Shaping a minibinder for an archease protein

The starting design is a 78-residue helical minibinder. It lays its N-terminal loop along a strand of the target and rests three helices on the surface nearby. The target is an archease domain-containing protein from Candidatus Omnitrophota, possibly just one domain of it.

Target sequence: MKRYEFIEHTADVAVKAYGGSLKELFASAALAMCCVQVSKKGNRPAPALKEAIIKKEEEELEDLLKSWLDELLFYFSSQRLILHRIKALVIKEHALEASVLLEAFDEDFFESKNEIRAVTYNELKVERIRNRWQARIIFDI

Starting design: HEELFDIDIFEAKEEVKEAKEELMEAIKDLDDEEAAEVLLGFKKEDSSLYYFIGAVYSPDEEFSKKFEKLMDLVDELQ

This is the structural model for those sequences.
């Protein structure tokens, strides 16, 4: 039975992500997180984009996925930088390398939807079912 | 074929929205088995977009639950 006190802690948002490969799955997860965080109000002409290289290695795929999303969240929370483009994403076994372009948040062109405080380990799972990868991810907002 | 995996996040979001609307119209009068055959064709044409459709929807939405069931059926067809 759900407890009425869960409102006293924090609200949560759950998403699912899918992919035919791990890199599609991780890209899907990044897309889902961006959709939770912001919506776009219009196109900024010639936005200044910052490139970042992200390298992660973890023991489990769940940890790797969380580490990937944590890095993207950190850019947003610490520097107000929104993921604009994933230029390259390579995942081999439990190591990830990505090249991304980031865009500064600007209220004229973006609307903040949910302030994600954390990507949680709560019910975090990465699994392969037949021909697809999927993940369940809970954000603490 | 270690190609660049190049995705514009907000363009992908718009492509997913449009593809969802088109798929919903294409399958609205079909049973699940018929709908799965349509989705299999879509997956063969654009695998990445097929998988991204699920990523932008809450697991609790009626469409998301139906789409996941159809994805299970699509996987069984292969």
């Amino acid at each position: 039975m759900k407890r009425y006190e869960f409102i006293e802690h924090t609200a949560d948002v759950a998403v699912k992500a899918y992919g035919g490969s791990l890199k599609e799955l991780f890209a899907s997860a990044a897309l889902a997180m961006c959709c939770v965080q912001v919506s776009k109000k219009g196109n900024r002409p010639a936005p200044a984009l910052k490139e970042a290289i992200i390298k992660k290695e973890e023991e489990e795929l769940e940890d790797l996925l969380k580490s990937w999303l944590d890095e993207l969240l950190f850019y947003f929370s610490s520097q107000r930088l929104i993921l604009h483009r994933i230029k390259a994403l390579v995942i081999k076994e439990h190591a990830l390398e990505a090249s991304v372009l980031l865009e500064a948040f600007d209220e004229d062109f973006f609307e903040s939807k949910n302030e994600i405080r954390a990507v949680t380990y709560n019910e975090l799972k990465v699994e392969r079912i037949r021909n697809r990868w999927q993940a369940r991810i809970i954000f603490d907002i | 074929h270690e190609e660049l995996f190049d995705i514009d996040i907000f363009e992908a979001k718009e492509e997913v929205k449009e593809a969802k609307e088109e798929l919903m119209e294409a399958i609205k009068d079909l049973d699940d088995e018929e709908a799965a055959e349509v989705l299999l064709g879509f997956k063969k044409e654009d695998s990445s977009l097929y998988y991204f459709i699920g990523a932008v929807y809450s697991p609790d939405e009626e469409f998301s639950k139906k789409f996941e069931k159809l994805m299970d059926l699509v996987d069984e067809l292969q």

The structures here are computed, not measured, so read every effect on binding as a prediction.

The binder's Ile9 and Phe10 sit in a largely hydrophobic patch around the target's Cys34, Ile82 and Leu83. Its third helix crosses the target's Ser28 and Tyr18, and its fourth presents acidic side chains to the target's Lys16 and Arg132. Each step makes one or more replacements in the best design so far and is compared with it.

What comes of changing phenylalanine 5 to leucine, isoleucine 7 to methionine and lysine 13 to leucine?

Result: The set is predicted to improve binding and is carried forward. In the binder's opening loop, Leu5 adds backbone hydrogen bonds to the target's Ala88 and Leu89, while Met7 reaches the target's Ala27 and Leu31. Leu13, in the first helix, keeps contact with Leu31. Flexible nonpolar side chains may let the loop settle closer, though no single replacement can take the credit.

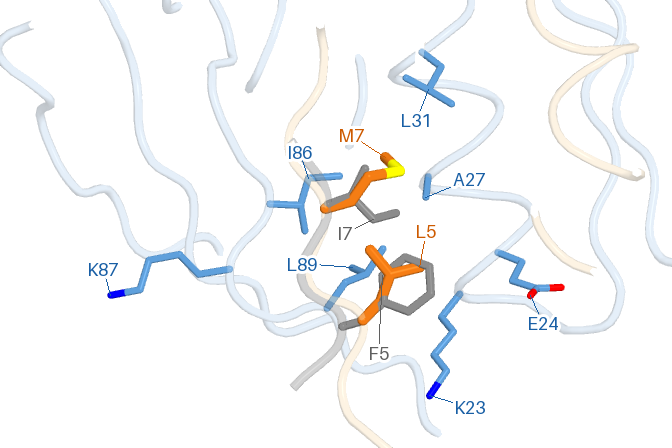
Phenylalanine 5 to leucine and isoleucine 7 to methionine near the target's Ala27, Leu31 and Leu89, with old side chains gray, new ones orange and target residues blue. Here and below, any dashes link polar atoms that lie close in one sampled model; some don't hold up in repeat predictions, and the text doesn't count them.

How does methionine 71 to glutamate fare in the fourth helix?

Result: It is computed to be unfavorable. Glu71 forms a salt bridge with the target's Arg132 but gives up methionine's contact with the target's Tyr18. The binder's Asp72 and Asp75 already pair with that arginine, so another acid probably adds less than the lost packing costs.

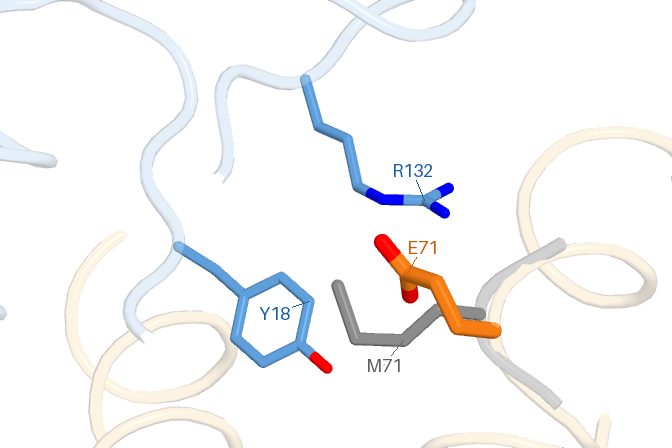
Methionine 71 to glutamate beside the target's Tyr18 and Arg132.

What about glutamate 3 to aspartate, leucine 5 to tyrosine and leucine 13 to lysine?

Result: This variant comes out behind in the prediction. The binder's loop loses backbone hydrogen bonds to the target's Lys23 and Leu89, and Tyr5 covers less surface than leucine does. Lys13 leaves the target's Leu31 and brings a positive charge near the target's Lys113. Any of these could contribute.

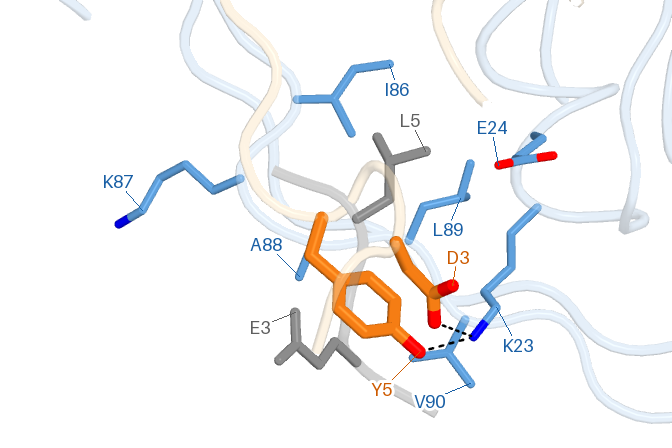
Leucine 5 to tyrosine and glutamate 3 to aspartate near the target's Lys23, Ala88 and Leu89.

Does alanine 55 to leucine, in the third helix, make a difference?

Result: Predicted binding is about the same, and alanine stays. The small side chain only grazes the target, whereas leucine meets its Ala17, Ser28, Leu31 and Ala32. The contacts do not explain why this added burial earns nothing.

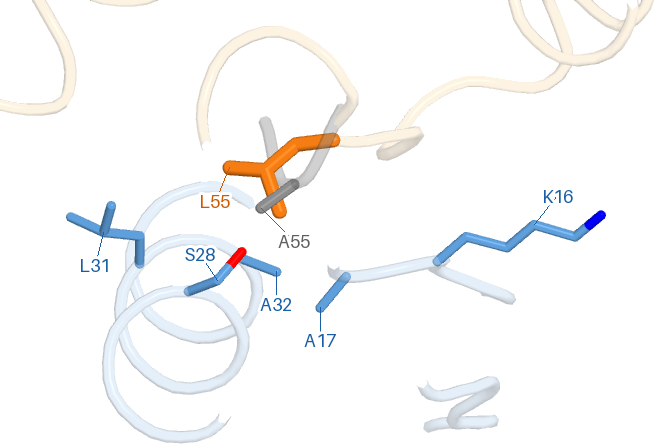
Alanine 55 to leucine among the target's Ala17, Ser28, Leu31 and Ala32.

And tyrosine 51 to glutamine, a turn earlier in that helix?

Result: The replacement is predicted to impair binding. The binder's tyrosine lies over the target's Gly19 and Gly20 and extends to Tyr18 and Arg132. Glutamine keeps only the glycines. These leave the target's backbone exposed, and a broad, flat ring likely covers it better.

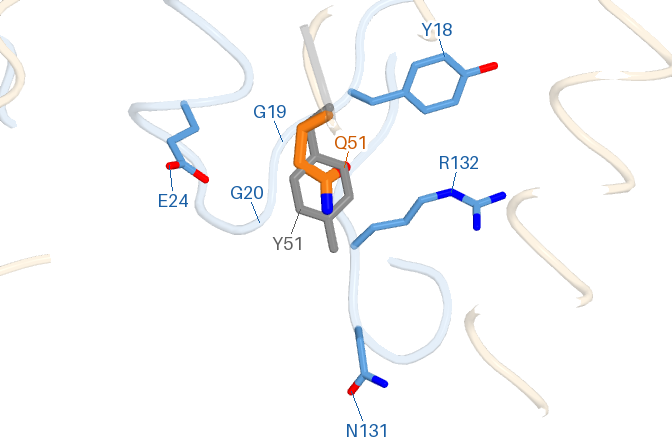
Tyrosine 51 to glutamine near the target's Tyr18, Gly19, Gly20 and Arg132.

What happens with glutamate 2 to glutamine, aspartate 6 to serine and phenylalanine 52 to tryptophan?

Result: The combination is far inferior by the score. Position 2 stays peripheral, but Ser6 loses the salt bridge to the target's Arg85, and the loop sheds backbone bonds to the target's Ile86 and Ala88. In the third helix, Trp52 hydrogen-bonds to the target's Ser28 but leaves Glu24 and Ala27. Either the missing charge or the bigger ring could unsettle the fit.

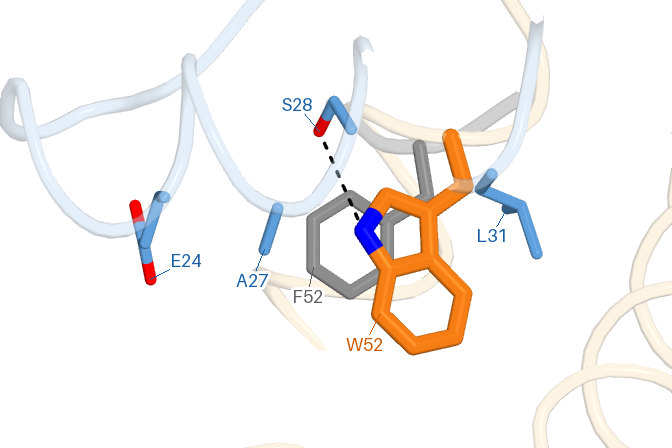
Phenylalanine 52 to tryptophan by the target's Glu24, Ala27, Ser28 and Leu31.

How do isoleucine 9 to valine, tyrosine 51 to leucine and alanine 55 to leucine do together?

Result: They are predicted to be harmful. Val9 keeps most of its neighbours but no longer reaches the target's Ile86, and Leu51 merely brushes the target's Tyr18. Leu55, here against the target's Ala32, is neutral when tried alone, so suspicion falls mainly on the two smaller side chains.

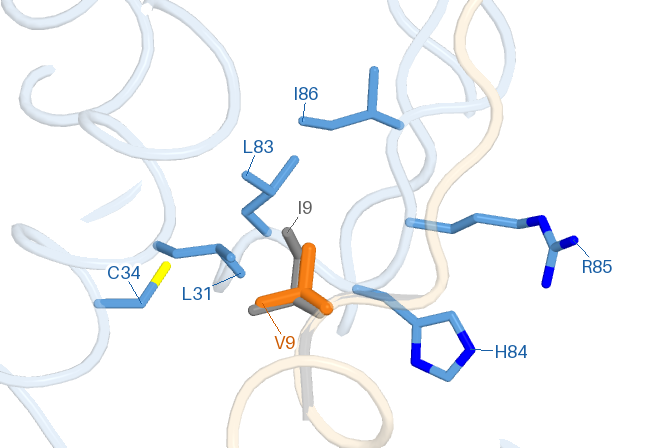
Isoleucine 9 to valine among the target's Leu31, Cys34, Leu83 and Ile86.

What if leucine 5 goes to phenylalanine, leucine 13 to lysine and glycine 54 to methionine?

Result: The prediction puts this variant behind. Met54, in the third helix, gains contact with the target's Tyr18. However, Phe5 loses the target's Ile86 and the backbone bond to Leu89, and Lys13 again leaves the target's Leu31. This echoes the variant with Tyr5, but since both carry Lys13, ring and charge cannot be judged separately.

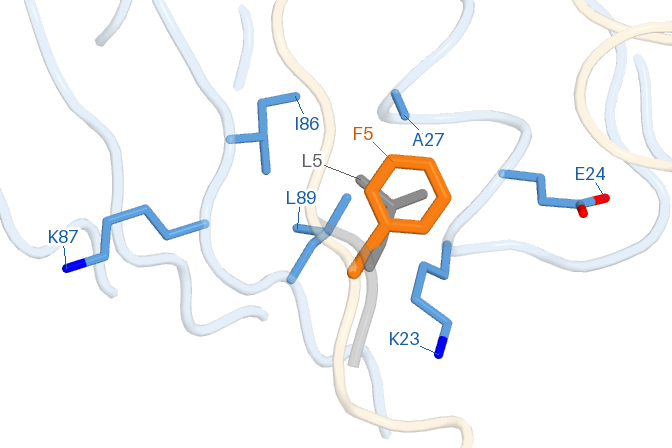
Leucine 5 to phenylalanine near the target's Lys23, Ala27, Ile86 and Leu89.

What does isoleucine 9 to alanine do by itself?

Result: It is computed to be unfavorable. Alanine keeps the backbone bond to the target's His84 and still touches Leu83, but falls short of Leu31, Cys34 and Ile86. The binder's loop also loses bonds to the target's Lys23 and Ala88, which suggests that the buried isoleucine helps anchor it.

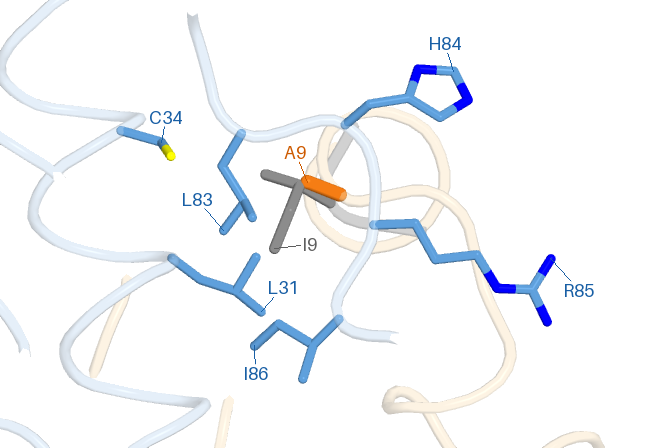
Isoleucine 9 to alanine near the target's Leu31, Cys34, Leu83 and Ile86.

What does proline 59 to leucine do in the loop after the third helix?

Result: It is predicted to improve binding and joins the best design so far. Proline has no consistent contact at this stage, while leucine nestles against the target's Val13, Val15 and Val36. Covering these nonpolar side chains plausibly supplies the gain. The binder's Ser47 and Ser48 also pick up hydrogen bonds to the target's Glu24.

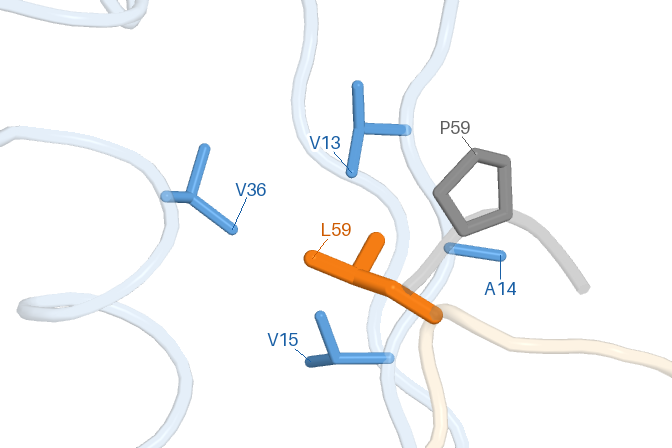
Proline 59 to leucine beside the target's Val13, Val15 and Val36.

How about leucine 4 to lysine, aspartate 6 to glutamate and leucine 13 to isoleucine?

Result: The trio is predicted to be harmless, but brings no gain and is not kept. Lys4 loses the target's Val90, Glu6 preserves the salt bridge to Arg85, and Ile13 touches the target's Leu31 and Cys35 just as leucine now does. The latter two replacements conserve the chemistry, which may explain the tolerance.

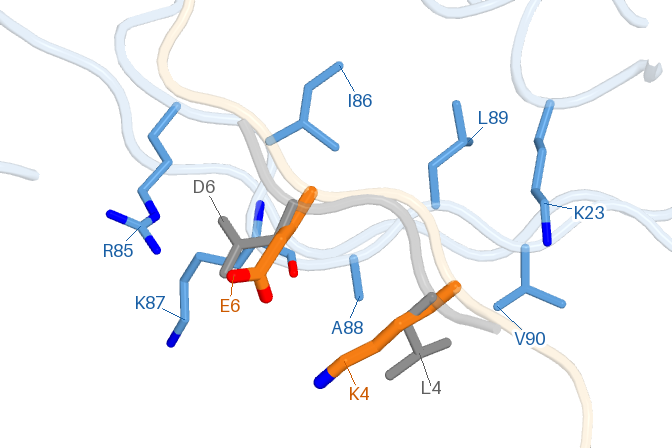
Aspartate 6 to glutamate and leucine 4 to lysine along the target's Arg85, Lys87, Ala88 and Val90.

What follows from leucine 13 to methionine, tyrosine 51 to phenylalanine and alanine 55 to asparagine?

Result: The variant is inferior by the score. Met13 adds the target's Cys34, Phe51 keeps tyrosine's partners, and Asn55 hydrogen-bonds to the target's Ser28 and the backbone of Tyr18. Yet the binder's Met7 and Ile9 both lose the target's Leu31. That loss, or the cost of burying a polar amide, may outweigh the new bonds.

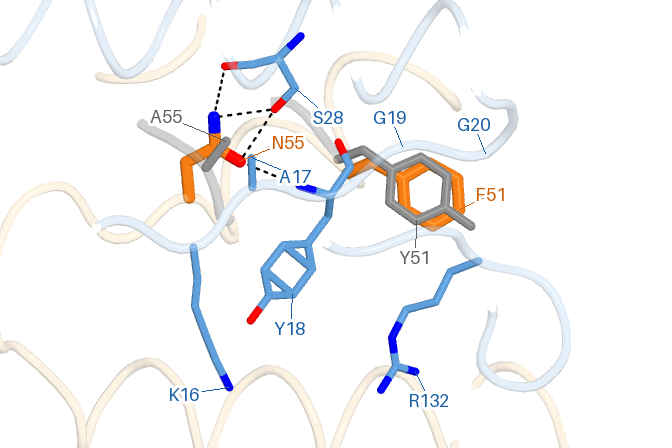
Tyrosine 51 to phenylalanine and alanine 55 to asparagine near the target's Tyr18, Ser28 and Arg132.

Where do leucine 5 to glutamine, tyrosine 51 to aspartate and aspartate 72 to alanine lead?

Result: Together they are predicted to impair binding. Gln5 loses leucine's packing and backbone bonds, Asp51 puts a negative charge near the target's Glu24, and Ala72 gives up a salt bridge to the target's Arg132. With three sites disturbed, the blame cannot be apportioned.

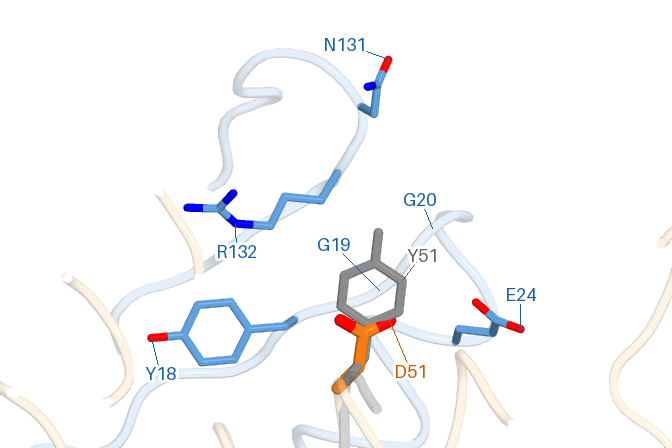
Tyrosine 51 to aspartate near the target's Tyr18, Gly19 and Glu24.

What is the effect of isoleucine 9 to glutamine, alanine 55 to tryptophan and methionine 71 to aspartate?

Result: This variant comes out far behind in the prediction. No reliable bound arrangement emerges, so its contacts cannot be read. Polar side chains replace two nonpolar ones at the interface, and tryptophan may be too bulky for its site, but these remain guesses.

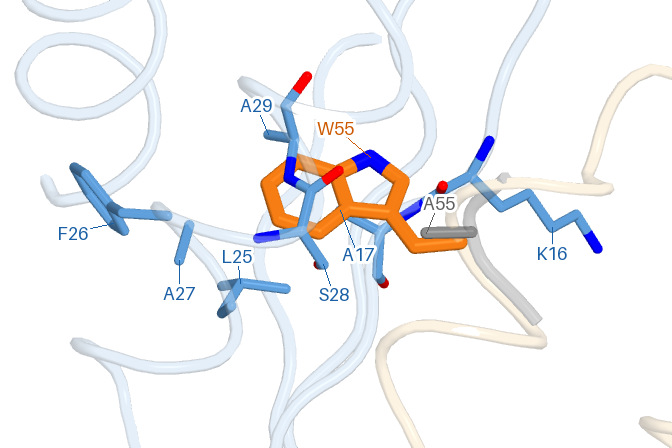
Alanine 55 to tryptophan, laid onto the earlier design's pose, near the target's Ala17, Ala27 and Ser28.

What about leucine 4 to alanine, alanine 55 to methionine and glutamine 78 to tyrosine?

Result: The set is computed to be strongly unfavorable. Ala4 loses the target's Val90, and Tyr78 stays marginal at the binder's tip. Met55 reaches the target's Val15, Ala17, Leu31 and Ala32, while the binder's Ser47 and Ser48 lose bonds to the target's Glu24. Methionine may shift the helix, though the contacts hardly account for so large a drop.

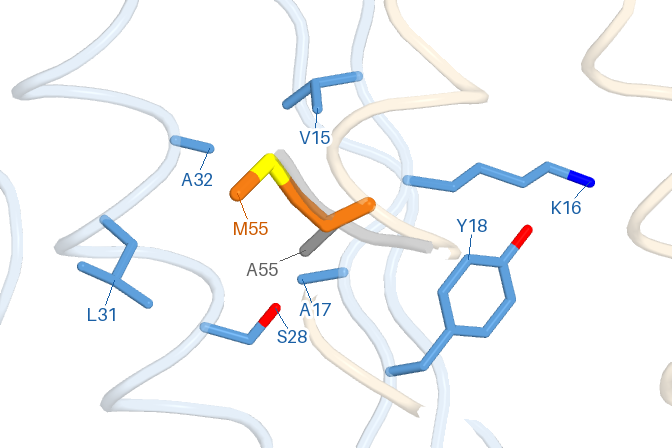
Alanine 55 to methionine among the target's Val15, Ala17, Leu31 and Ala32.

How does glutamate 68 to serine play out in the fourth helix?

Result: Predicted binding is essentially unchanged, and glutamate stays. Serine forfeits a salt bridge to the target's Lys16 and a hydrogen bond to its Tyr18. Perhaps water competes well enough for these polar groups that pairing them yields little.

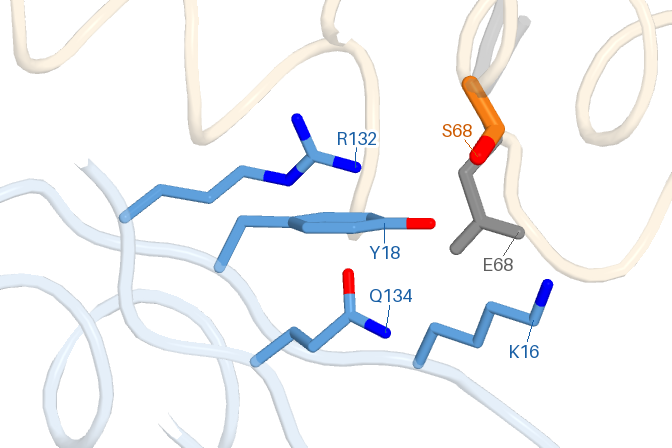
Glutamate 68 to serine near the target's Lys16 and Tyr18.

The best design overall carries phenylalanine 5 to leucine, isoleucine 7 to methionine, lysine 13 to leucine and proline 59 to leucine. It is far superior to the start by the score, and its interface is modelled with confidence.

Final design: HEELLDMDIFEALEEVKEAKEELMEAIKDLDDEEAAEVLLGFKKEDSSLYYFIGAVYSLDEEFSKKFEKLMDLVDELQ

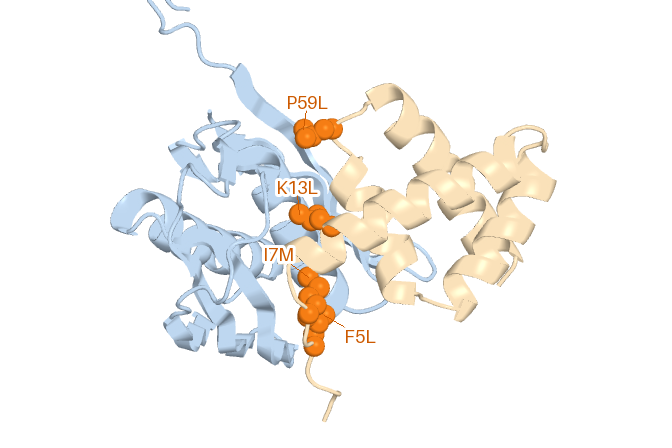
The final complex, with the target pale blue, the binder pale orange and side chains that differ from the start as orange spheres.

For this target, the predictions favor a binder loop that pairs its backbone with the stretch from His84 to Leu89, supported by nonpolar side chains around the target's Ala27, Leu31 and Cys35. The binder's Leu5, Met7 and Leu13 provide these as a group. Single replacements make the clearest case for a large aliphatic residue at binder position 9, a ring at 51 over the target's glycines, leucine at 59 against its valines, and methionine at 71 beside its Tyr18. With less direct evidence, the predictions favor keeping Phe52 and the acids at 6 and 72 that face the target's arginines. The binder's Phe10 and Asp75 also sit in the interface but are untested, while Glu68 appears dispensable.

The predictions argue against shrinking position 9 or trading the packing at 51 and 71 for polar groups. Rings at 5 and lysine at 13 are suspect, though only in combination. Position 55 is best left small, since leucine gains nothing and every other larger residue tried there belongs to a variant predicted to bind less well.